The binder covers a surface formed by two helices and their connecting loop in a DUF2513 domain-containing protein from Limosilactobacillus. Aliphatic and aromatic side chains lie there among lysines and other polar residues.

Target sequence: MKLKADSIRTVMIDLENRLPWDESQTNIWSPNGLATFDSYKALGHDEFIYTISKLIEGNYVNGKLCPANNTIGDVYIYSITWKGHEFLDNIRDPKVWSKTKSITNKFASVSVSFVSSVASQVIAKLIEDTMHLQ

The starting design is a 76-residue minibinder: NNMEDVDLEGMSPEEKEKYRKEQYEQHRKGLLEYLEELKEKGEEDEDTKEMIELVKKLIKNAEKEYARFLEARAQQ

Computed backbone of the complex, before any changes:
């Protein structure tokens, strides 16, 4: 399965809107609980689980996947990390994201760190262009 | 919480170096290929010109980051 830039953004925005400010809240999601996530509905089980697993692996999301049998059982999603919030700040703007996608779409598969790097450079380029017009 | 259990996925220094080199080479190759596609479309279009400059910057930054990795490794 290949990681997609749109799936990354869809999951991250959904988590920001859904997760409580307090990690002591209900953060354990059974398969039925996951079905209530907008990103889960949009992406489906396999795409959502794969995307969240890569976000956890990259330390953008604090969480854990627990196997139950021959499948994924419970999913622990505690919080978005500092690194995850910085990433969200960069990708939230539709103009930044549109340019980011134009580059990342040239790759059949991306890493979260690559998508983050591209978004950072898009922002830096936009700032540089603004300063040049002065 | 155990910060001593660094999640390096059990990679040795040599394995980390090989991984970083392969990642860098794949990303640089893809960006260079995209740059050539953009140049073939023509530089008269302002949106294409902007994308060419952005892709050039991404290539330079990838090269700088890889060079910094090599310098850090050389100092151990």
């Amino acid at each position: 399965m290949k990681l997609k830039a749109d799936s990354i953004r869809t999951v991250m925005i959904d988590l920001e809107n859904r997760l409580p400010w307090d990690e002591s809240q209900t953060n354990i999601w059974s398969p039925n609980g996951l079905a209530t996530f907008d990103s889960y509905k949009a992406l489906g089980h396999d795409e959502f689980i794969y995307t969240i697993s890569k976000l956890i692996e990259g330390n953008y999301v604090n969480g854990k996947l627990c196997p139950a049998n021959n499948t994924i059982g419970d999913v622990y999603i505690y919080s978005i990390t500092w690194k995850g919030h910085e990433f969200l700040d960069n990708i939230r703007d539709p103009k930044v994201w549109s340019k980011t996608k134009s580059i990342t779409n040239k790759f059949a598969s991306v890493s979260v760190s690559f998508v983050s790097s591209v978004a950072s450079q898009v922002i830096a380029k936009l700032i540089e262009d603004t300063m040049h017009l002065q | 919480n155990n910060m001593e259990d660094v999640d390096l996925e059990g990679m040795s220094p040599e394995e980390k170096e090989k991984y970083r080199k392969e990642q860098y080479e794949q990303h640089r190759k893809g960006l260079l290929e995209y740059l050539e596609e953009l140049k073939e479309k023509g530089e008269e279009d302002e949106d294409t010109k902007e994308m060419i400059e952005l892709v050039k910057k991404l290539i330079k930054n990838a090269e700088k980051e890889y060079a910094r990795f090599l310098e850090a490794r050389a100092q151990q």

Its first helix lays His27, Leu31 and Tyr34 against the target, and its second adds Met51, Leu54 and Leu58, with salt bridges and hydrogen bonds around them. Each mutant is made from the working design, the best so far, and compared with it. All structures, and all gains, losses and ties, are computed rather than measured.

## Mutant 1

Changing leucine 58 to phenylalanine is predicted to make a weaker binder. Leu58 sits against target Ile103, Val118 and Gln121, whereas the mutant cannot be placed reliably. A rigid ring may be too bulky for this site. Leucine stays.

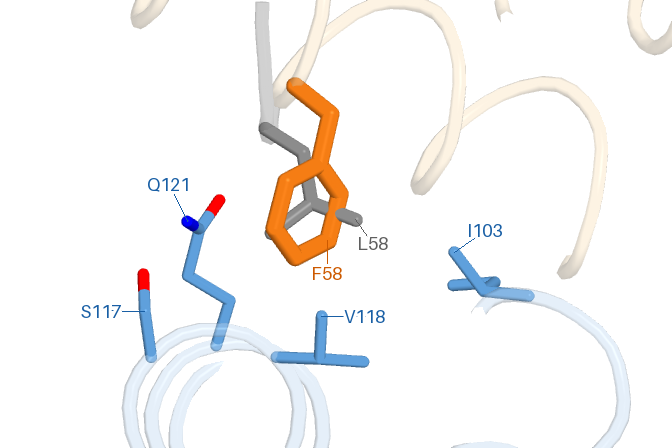
Leucine 58 (gray) to phenylalanine (orange), with target Ile103, Val118 and Gln121 in blue. The close-ups each come from a single predicted structure, whose polar contacts are dashed; the text follows the consensus of the predictions, so the two can differ.

## Mutant 2

With leucine 58 to arginine, the binder is expected to underperform the working design. No dependable pose emerges. Arginine would bring a charge against target Ile103 and Val118, which probably cannot compensate for the water it must shed.

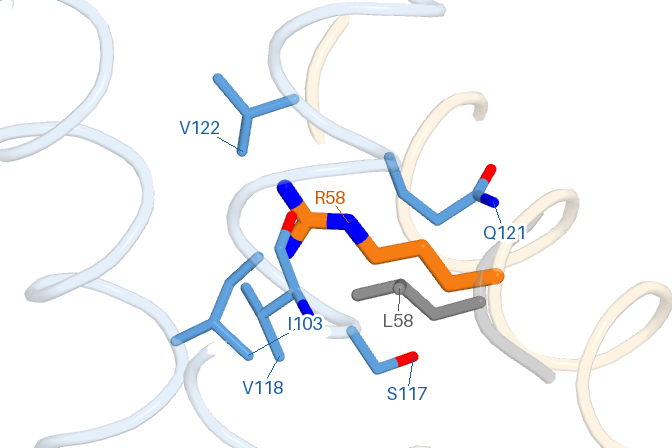
Leucine 58 to arginine, overlaid on the earlier pose, with target Ile103, Val118 and Gln121.

## Mutant 3

For glutamine 26 to glutamate with alanine 74 to lysine, predicted binding stays put. Gln26, on the first helix, only grazes target Phe107. Neither Ala74, on the second, nor either new residue makes a lasting contact, which may explain why the charges are tolerated. Neither is kept.

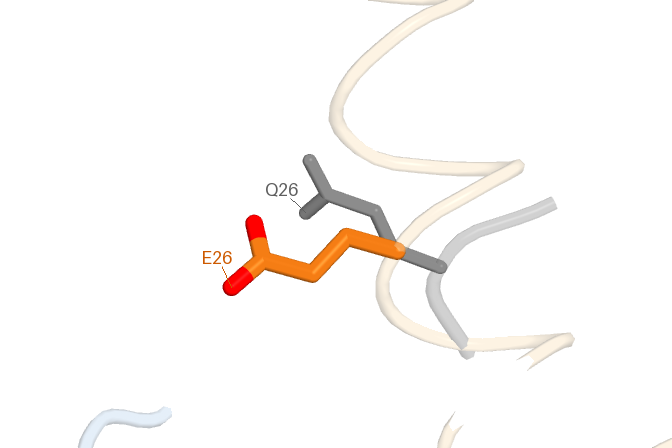
Glutamine 26 to glutamate, with no target residue near enough to draw.

## Mutant 4

Relative to the working design, asparagine 61 to threonine leaves the modelled association about the same. Both side chains hydrogen-bond from the second helix to target Gln121, so a hydroxyl seems able to replace the amide. Binder Leu31 also reaches target Phe114, without evident benefit. Asparagine stays.

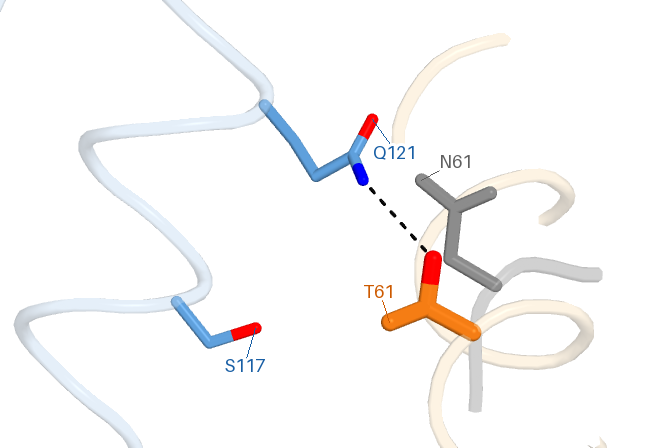
Asparagine 61 to threonine, with target Ser117 and Gln121.

## Mutant 5

If the binder takes glutamate 50 to glutamine, binding is expected to stay flat. The salt bridge from this second-helix position to target Lys99 gives way to glancing contacts with target Lys99, Lys125 and Asp129. Binder Asn61 loses its hydrogen bond, while Leu31 gains contact with target Phe114. The bridge may be worth little, as is common where water competes. The mutation is not kept.

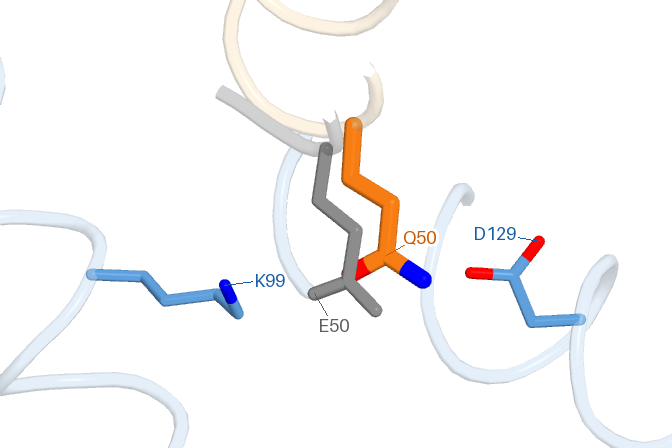
Glutamate 50 to glutamine, with target Lys99 and Asp129.

## Mutant 6

With methionine 51 to phenylalanine, the binder ranks below the working design in predicted affinity. Met51 rests on target Ile103, but the mutant's placement is uncertain. A flexible thioether chain may fit where a ring cannot, and methionine remains.

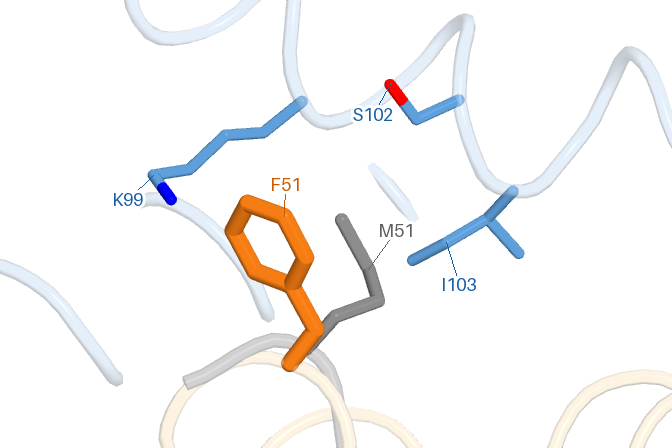
Methionine 51 to phenylalanine, overlaid on the earlier pose, with target Lys99, Ser102 and Ile103.

## Mutant 7

Combining leucine 31 to isoleucine with leucine 58 to histidine is predicted to weaken the binder. Leu31 normally meets target Phe107, and Leu58 the patch around target Ile103, but the mutant has no trustworthy pose. Branching near the backbone at 31, a polar ring at 58, or both could be responsible. Both leucines stay.

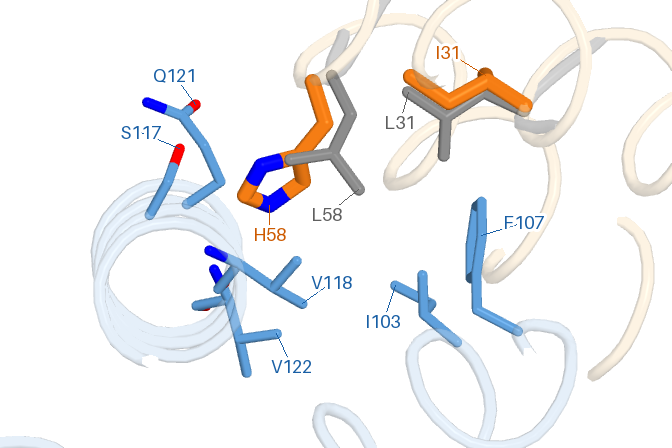
Leucine 31 to isoleucine and leucine 58 to histidine, overlaid on the earlier pose, with target Ile103, Phe107 and Val118.

## Mutant 8

With glutamate 9 to asparagine in place, the modelled binder appears to match the working design. This loop position has no persistent target contact in either form. The pose shifts and binder Leu31 picks up target Phe114, but no advantage follows, and glutamate stays.

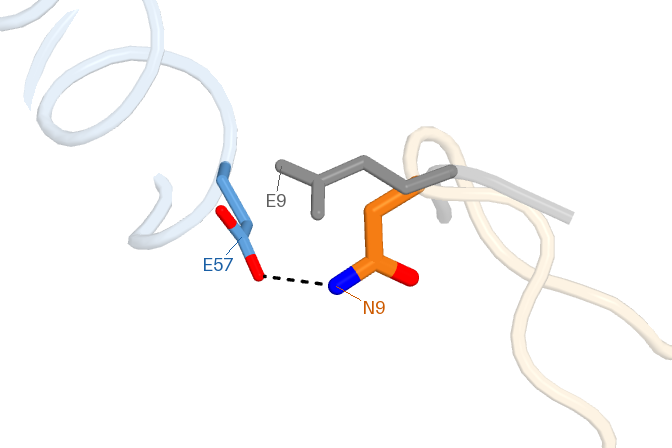
Glutamate 9 to asparagine, with the old binder overlaid on the new pose and target Glu57 drawn.

## Mutant 9

For leucine 58 to glutamate with asparagine 61 to glutamine, computed binding goes down. Both original residues touch target Gln121, but their replacements cannot be located with confidence. A carboxylate beside target Ile103 and Val118 is a plausible cause, although the longer amide at 61 may contribute. The pair is dropped.

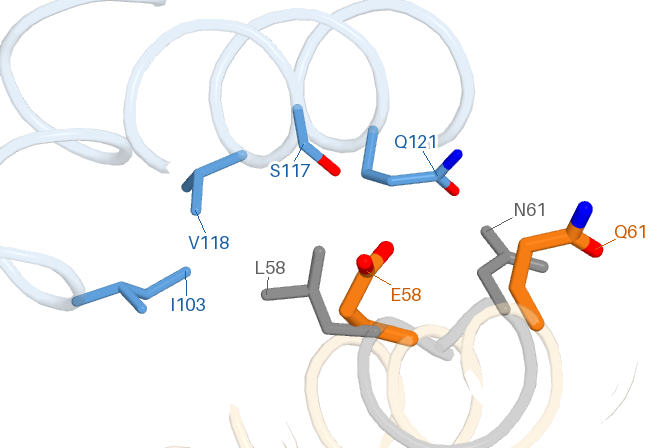
Leucine 58 to glutamate and asparagine 61 to glutamine, overlaid on the earlier pose, with target Ile103, Val118 and Gln121.

## Mutant 10

Relative to the working design, glutamate 9 to asparagine with asparagine 61 to serine does not appreciably alter the predicted association. The pose is doubtful, however, so the tie deserves caution. Glu9 has no stable contact to lose, and whether Ser61 preserves the hydrogen bond to target Gln121 is unknown. Neither mutation is kept.

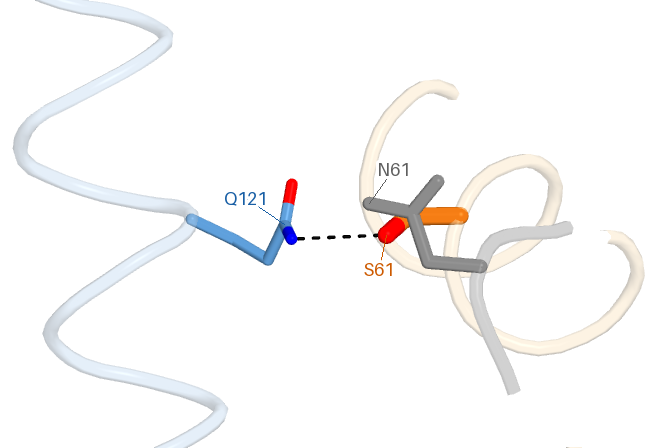
Asparagine 61 to serine, with target Gln121.

## Mutant 11

If glutamine 26 to methionine and leucine 58 to lysine are applied, binding is expected to fall. No reliable complex results. Gln26 merely skims target Phe107, so the likelier cause is a charge replacing leucine against target Ile103 and Val118, though the effects are not separated. The working design stands.

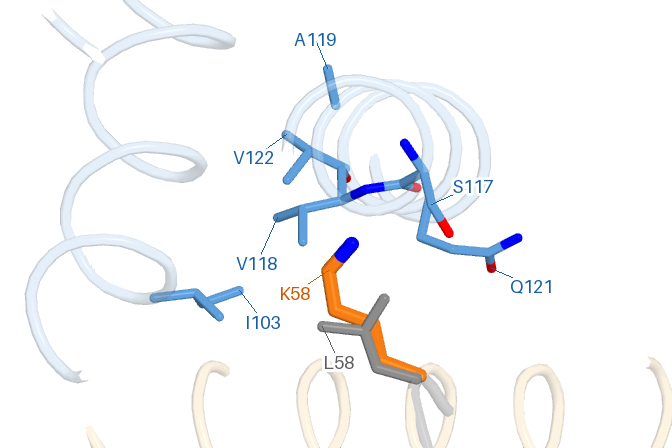
Leucine 58 to lysine, overlaid on the earlier pose, with target Ile103, Val118 and Val122.

## Mutant 12

With lysine 57 to glutamate, the binder ranks far above the working design in predicted affinity. Lys57, on the second helix, forms a salt bridge with target Glu128. Glu57 only brushes target Gln121, and binder Leu54 loses its contact with that glutamine. These contacts do not explain the gain. Possibly it helps to remove a positive charge near target Lys125. This mutant becomes the working design.

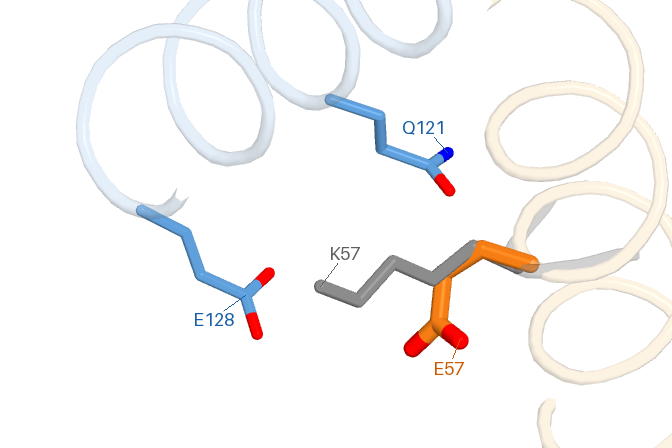
Lysine 57 to glutamate, with target Gln121 and Glu128.

## Mutant 13

Changing leucine 58 to histidine on its own is predicted to leave a far weaker binder. Leucine's fit against target Ile103, Val118 and Gln121 gives way to an unresolved pose. The flat, polar imidazole probably suits this patch in neither shape nor chemistry. Leucine is retained.

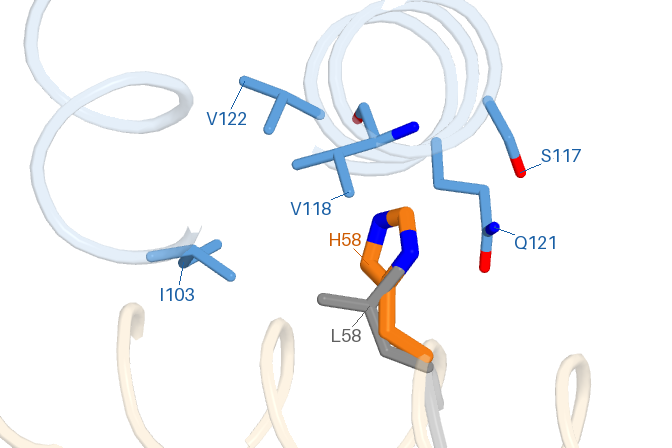
Leucine 58 to histidine, overlaid on the earlier pose, with target Ile103, Val118 and Gln121.

## Mutant 14

With leucine 8 to glutamate and histidine 27 to arginine, the binder is expected to outbind the working design. Position 8, in a loop, makes no sustained contact before or after. In the working design His27 lies against target Phe107 and Phe114, while Arg27 keeps only Phe114. The pose shifts, and binder Asn1 now meets target Phe107 and forms backbone-to-backbone hydrogen bonds with target Ala108 and Ser109.

Guanidinium groups often pair well with aromatic rings, but the gain could come from either mutation, perhaps through the newly engaged N-terminus. Both are carried forward.

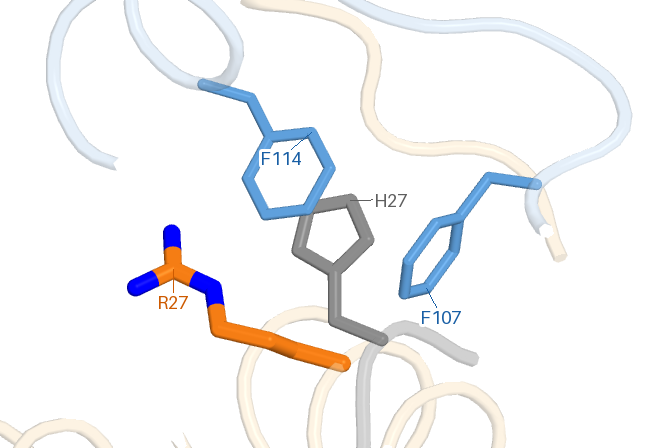
Histidine 27 to arginine, with target Phe107 and Phe114.

## Mutant 15

For glutamate 53 to asparagine with glutamate 57 to phenylalanine, predicted binding goes up. Position 53, on the second helix, just reaches target Lys125 in both forms. Glu57 has no regular partner in the working design, whereas Phe57 lies across target Gln121, Ala124 and Lys125. The ring plausibly covers the alanine methyl and the hydrocarbon stems of its neighbours, though losing the charge at 53 may also matter. Both mutations enter the working design.

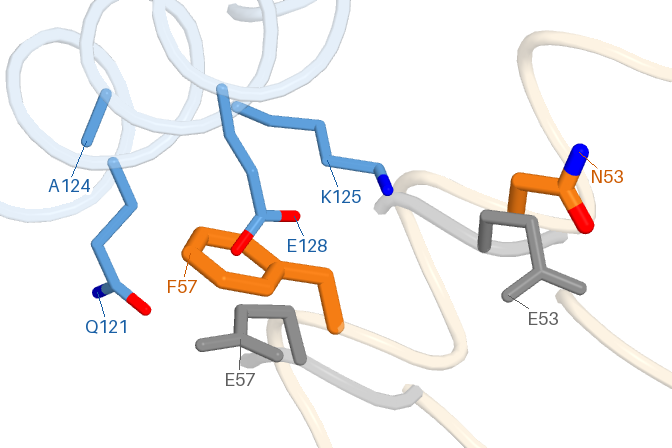
Glutamate 53 to asparagine and glutamate 57 to phenylalanine, with target Gln121, Ala124 and Lys125.

## Mutant 16

Relative to the working design, leucine 31 to lysine weakens the modelled association. Leu31 presses against target Phe107, which Lys31 scarcely reaches. The aromatic ring probably loses useful nonpolar cover, and leucine stays.

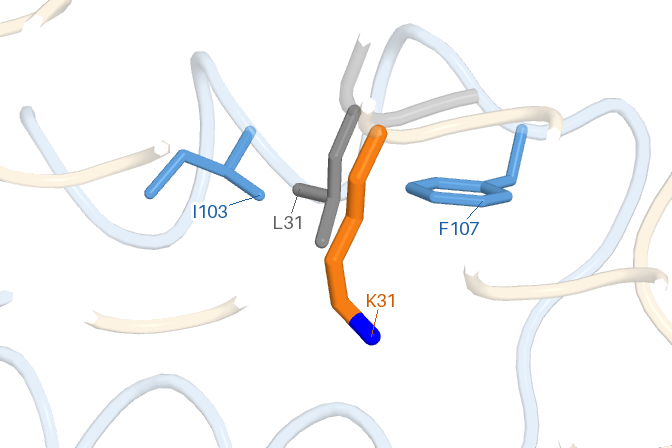
Leucine 31 to lysine, with target Ile103 and Phe107.

## Mutant 17

If asparagine 2 to aspartate accompanies leucine 58 to isoleucine, binding is expected to hold level. In the N-terminal loop, Asp2 trades a faint contact with target Ser109 for a salt bridge with target Lys2. Binder Met3 gains a backbone hydrogen bond to target Ser109 and settles against target Val110 and Ser111. Ile58 keeps target Gln121 but loses Ile103 and Val118. Gains and losses may cancel, or both may be small. Neither mutation is kept.

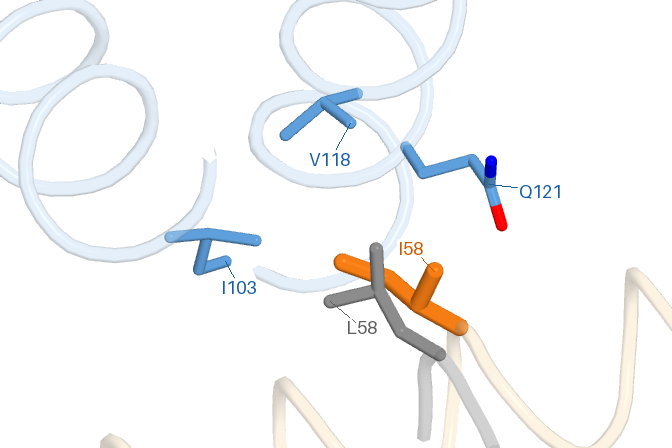
Leucine 58 to isoleucine, with target Ile103, Val118 and Gln121.

## Mutant 18

With glutamate 4 to asparagine and asparagine 53 to tryptophan, the binder ranks far below the working design in predicted affinity. Marginal contacts become firmer: Asn4, in the loop, rests on target Ser111, and Trp53 on target Lys125. The added packing does not account for the loss, and neither mutation can be singled out. Both are discarded.

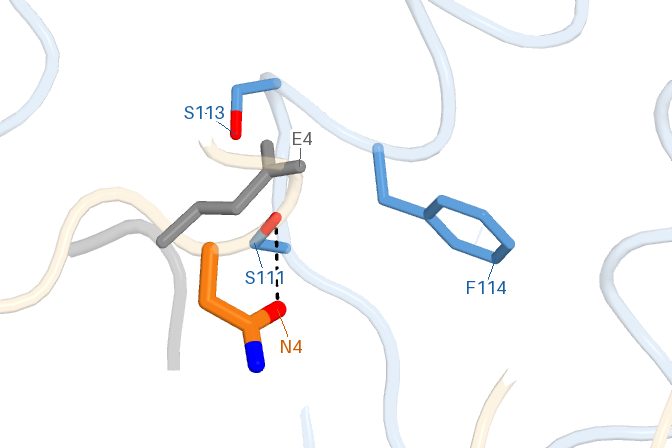
Glutamate 4 to asparagine, with target Ser111, Ser113 and Phe114.

## The resulting design

Mutant 15 is the best overall, with far better predicted binding than the start. Its net mutations are leucine 8 to glutamate, histidine 27 to arginine, glutamate 53 to asparagine and lysine 57 to phenylalanine.

Final sequence: NNMEDVDEEGMSPEEKEKYRKEQYEQRRKGLLEYLEELKEKGEEDEDTKEMINLVKFLIKNAEKEYARFLEARAQQ

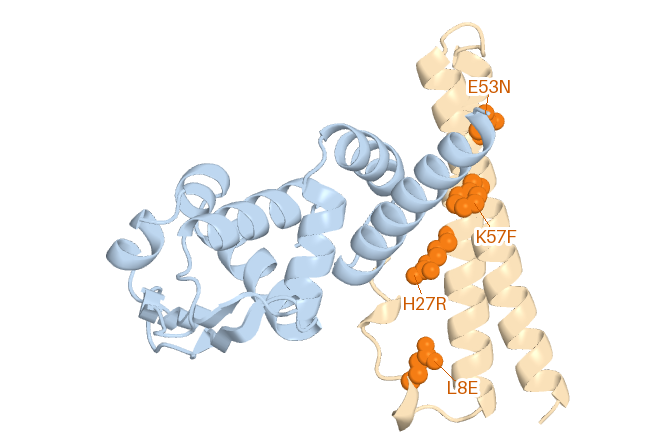
The whole final complex, with the target pale blue, the binder pale orange and side chains that differ from the start as orange spheres.

## What the target wants

The predictions favor a nonpolar core of binder Met51, Leu54 and Leu58 around target Ile103, with binder Leu31 on target Phe107. Position 58 appears to need an aliphatic side chain: every mutant with a ring or charge there loses ground, while isoleucine ties in the company of another mutation. Beside this core, the favored design places Phe57 over target Gln121, Ala124 and Lys125, and Arg27 on target Phe114, although each arrives with a partner mutation.

Binder Tyr34 covers target Ser102, Ile103 and Lys106, and binder Glu37 pairs with that lysine, but like Leu54 they are never varied. Other polar contacts look more forgiving, since position 50 accepts glutamine and position 61 threonine.

The predictions argue against lysine at 31 or 57, phenylalanine at 51, rings or charges at 58, and Asn4 combined with Trp53. They favor nonpolar side chains that fit their sites, and do not reliably reward extra bulk or a salt bridge.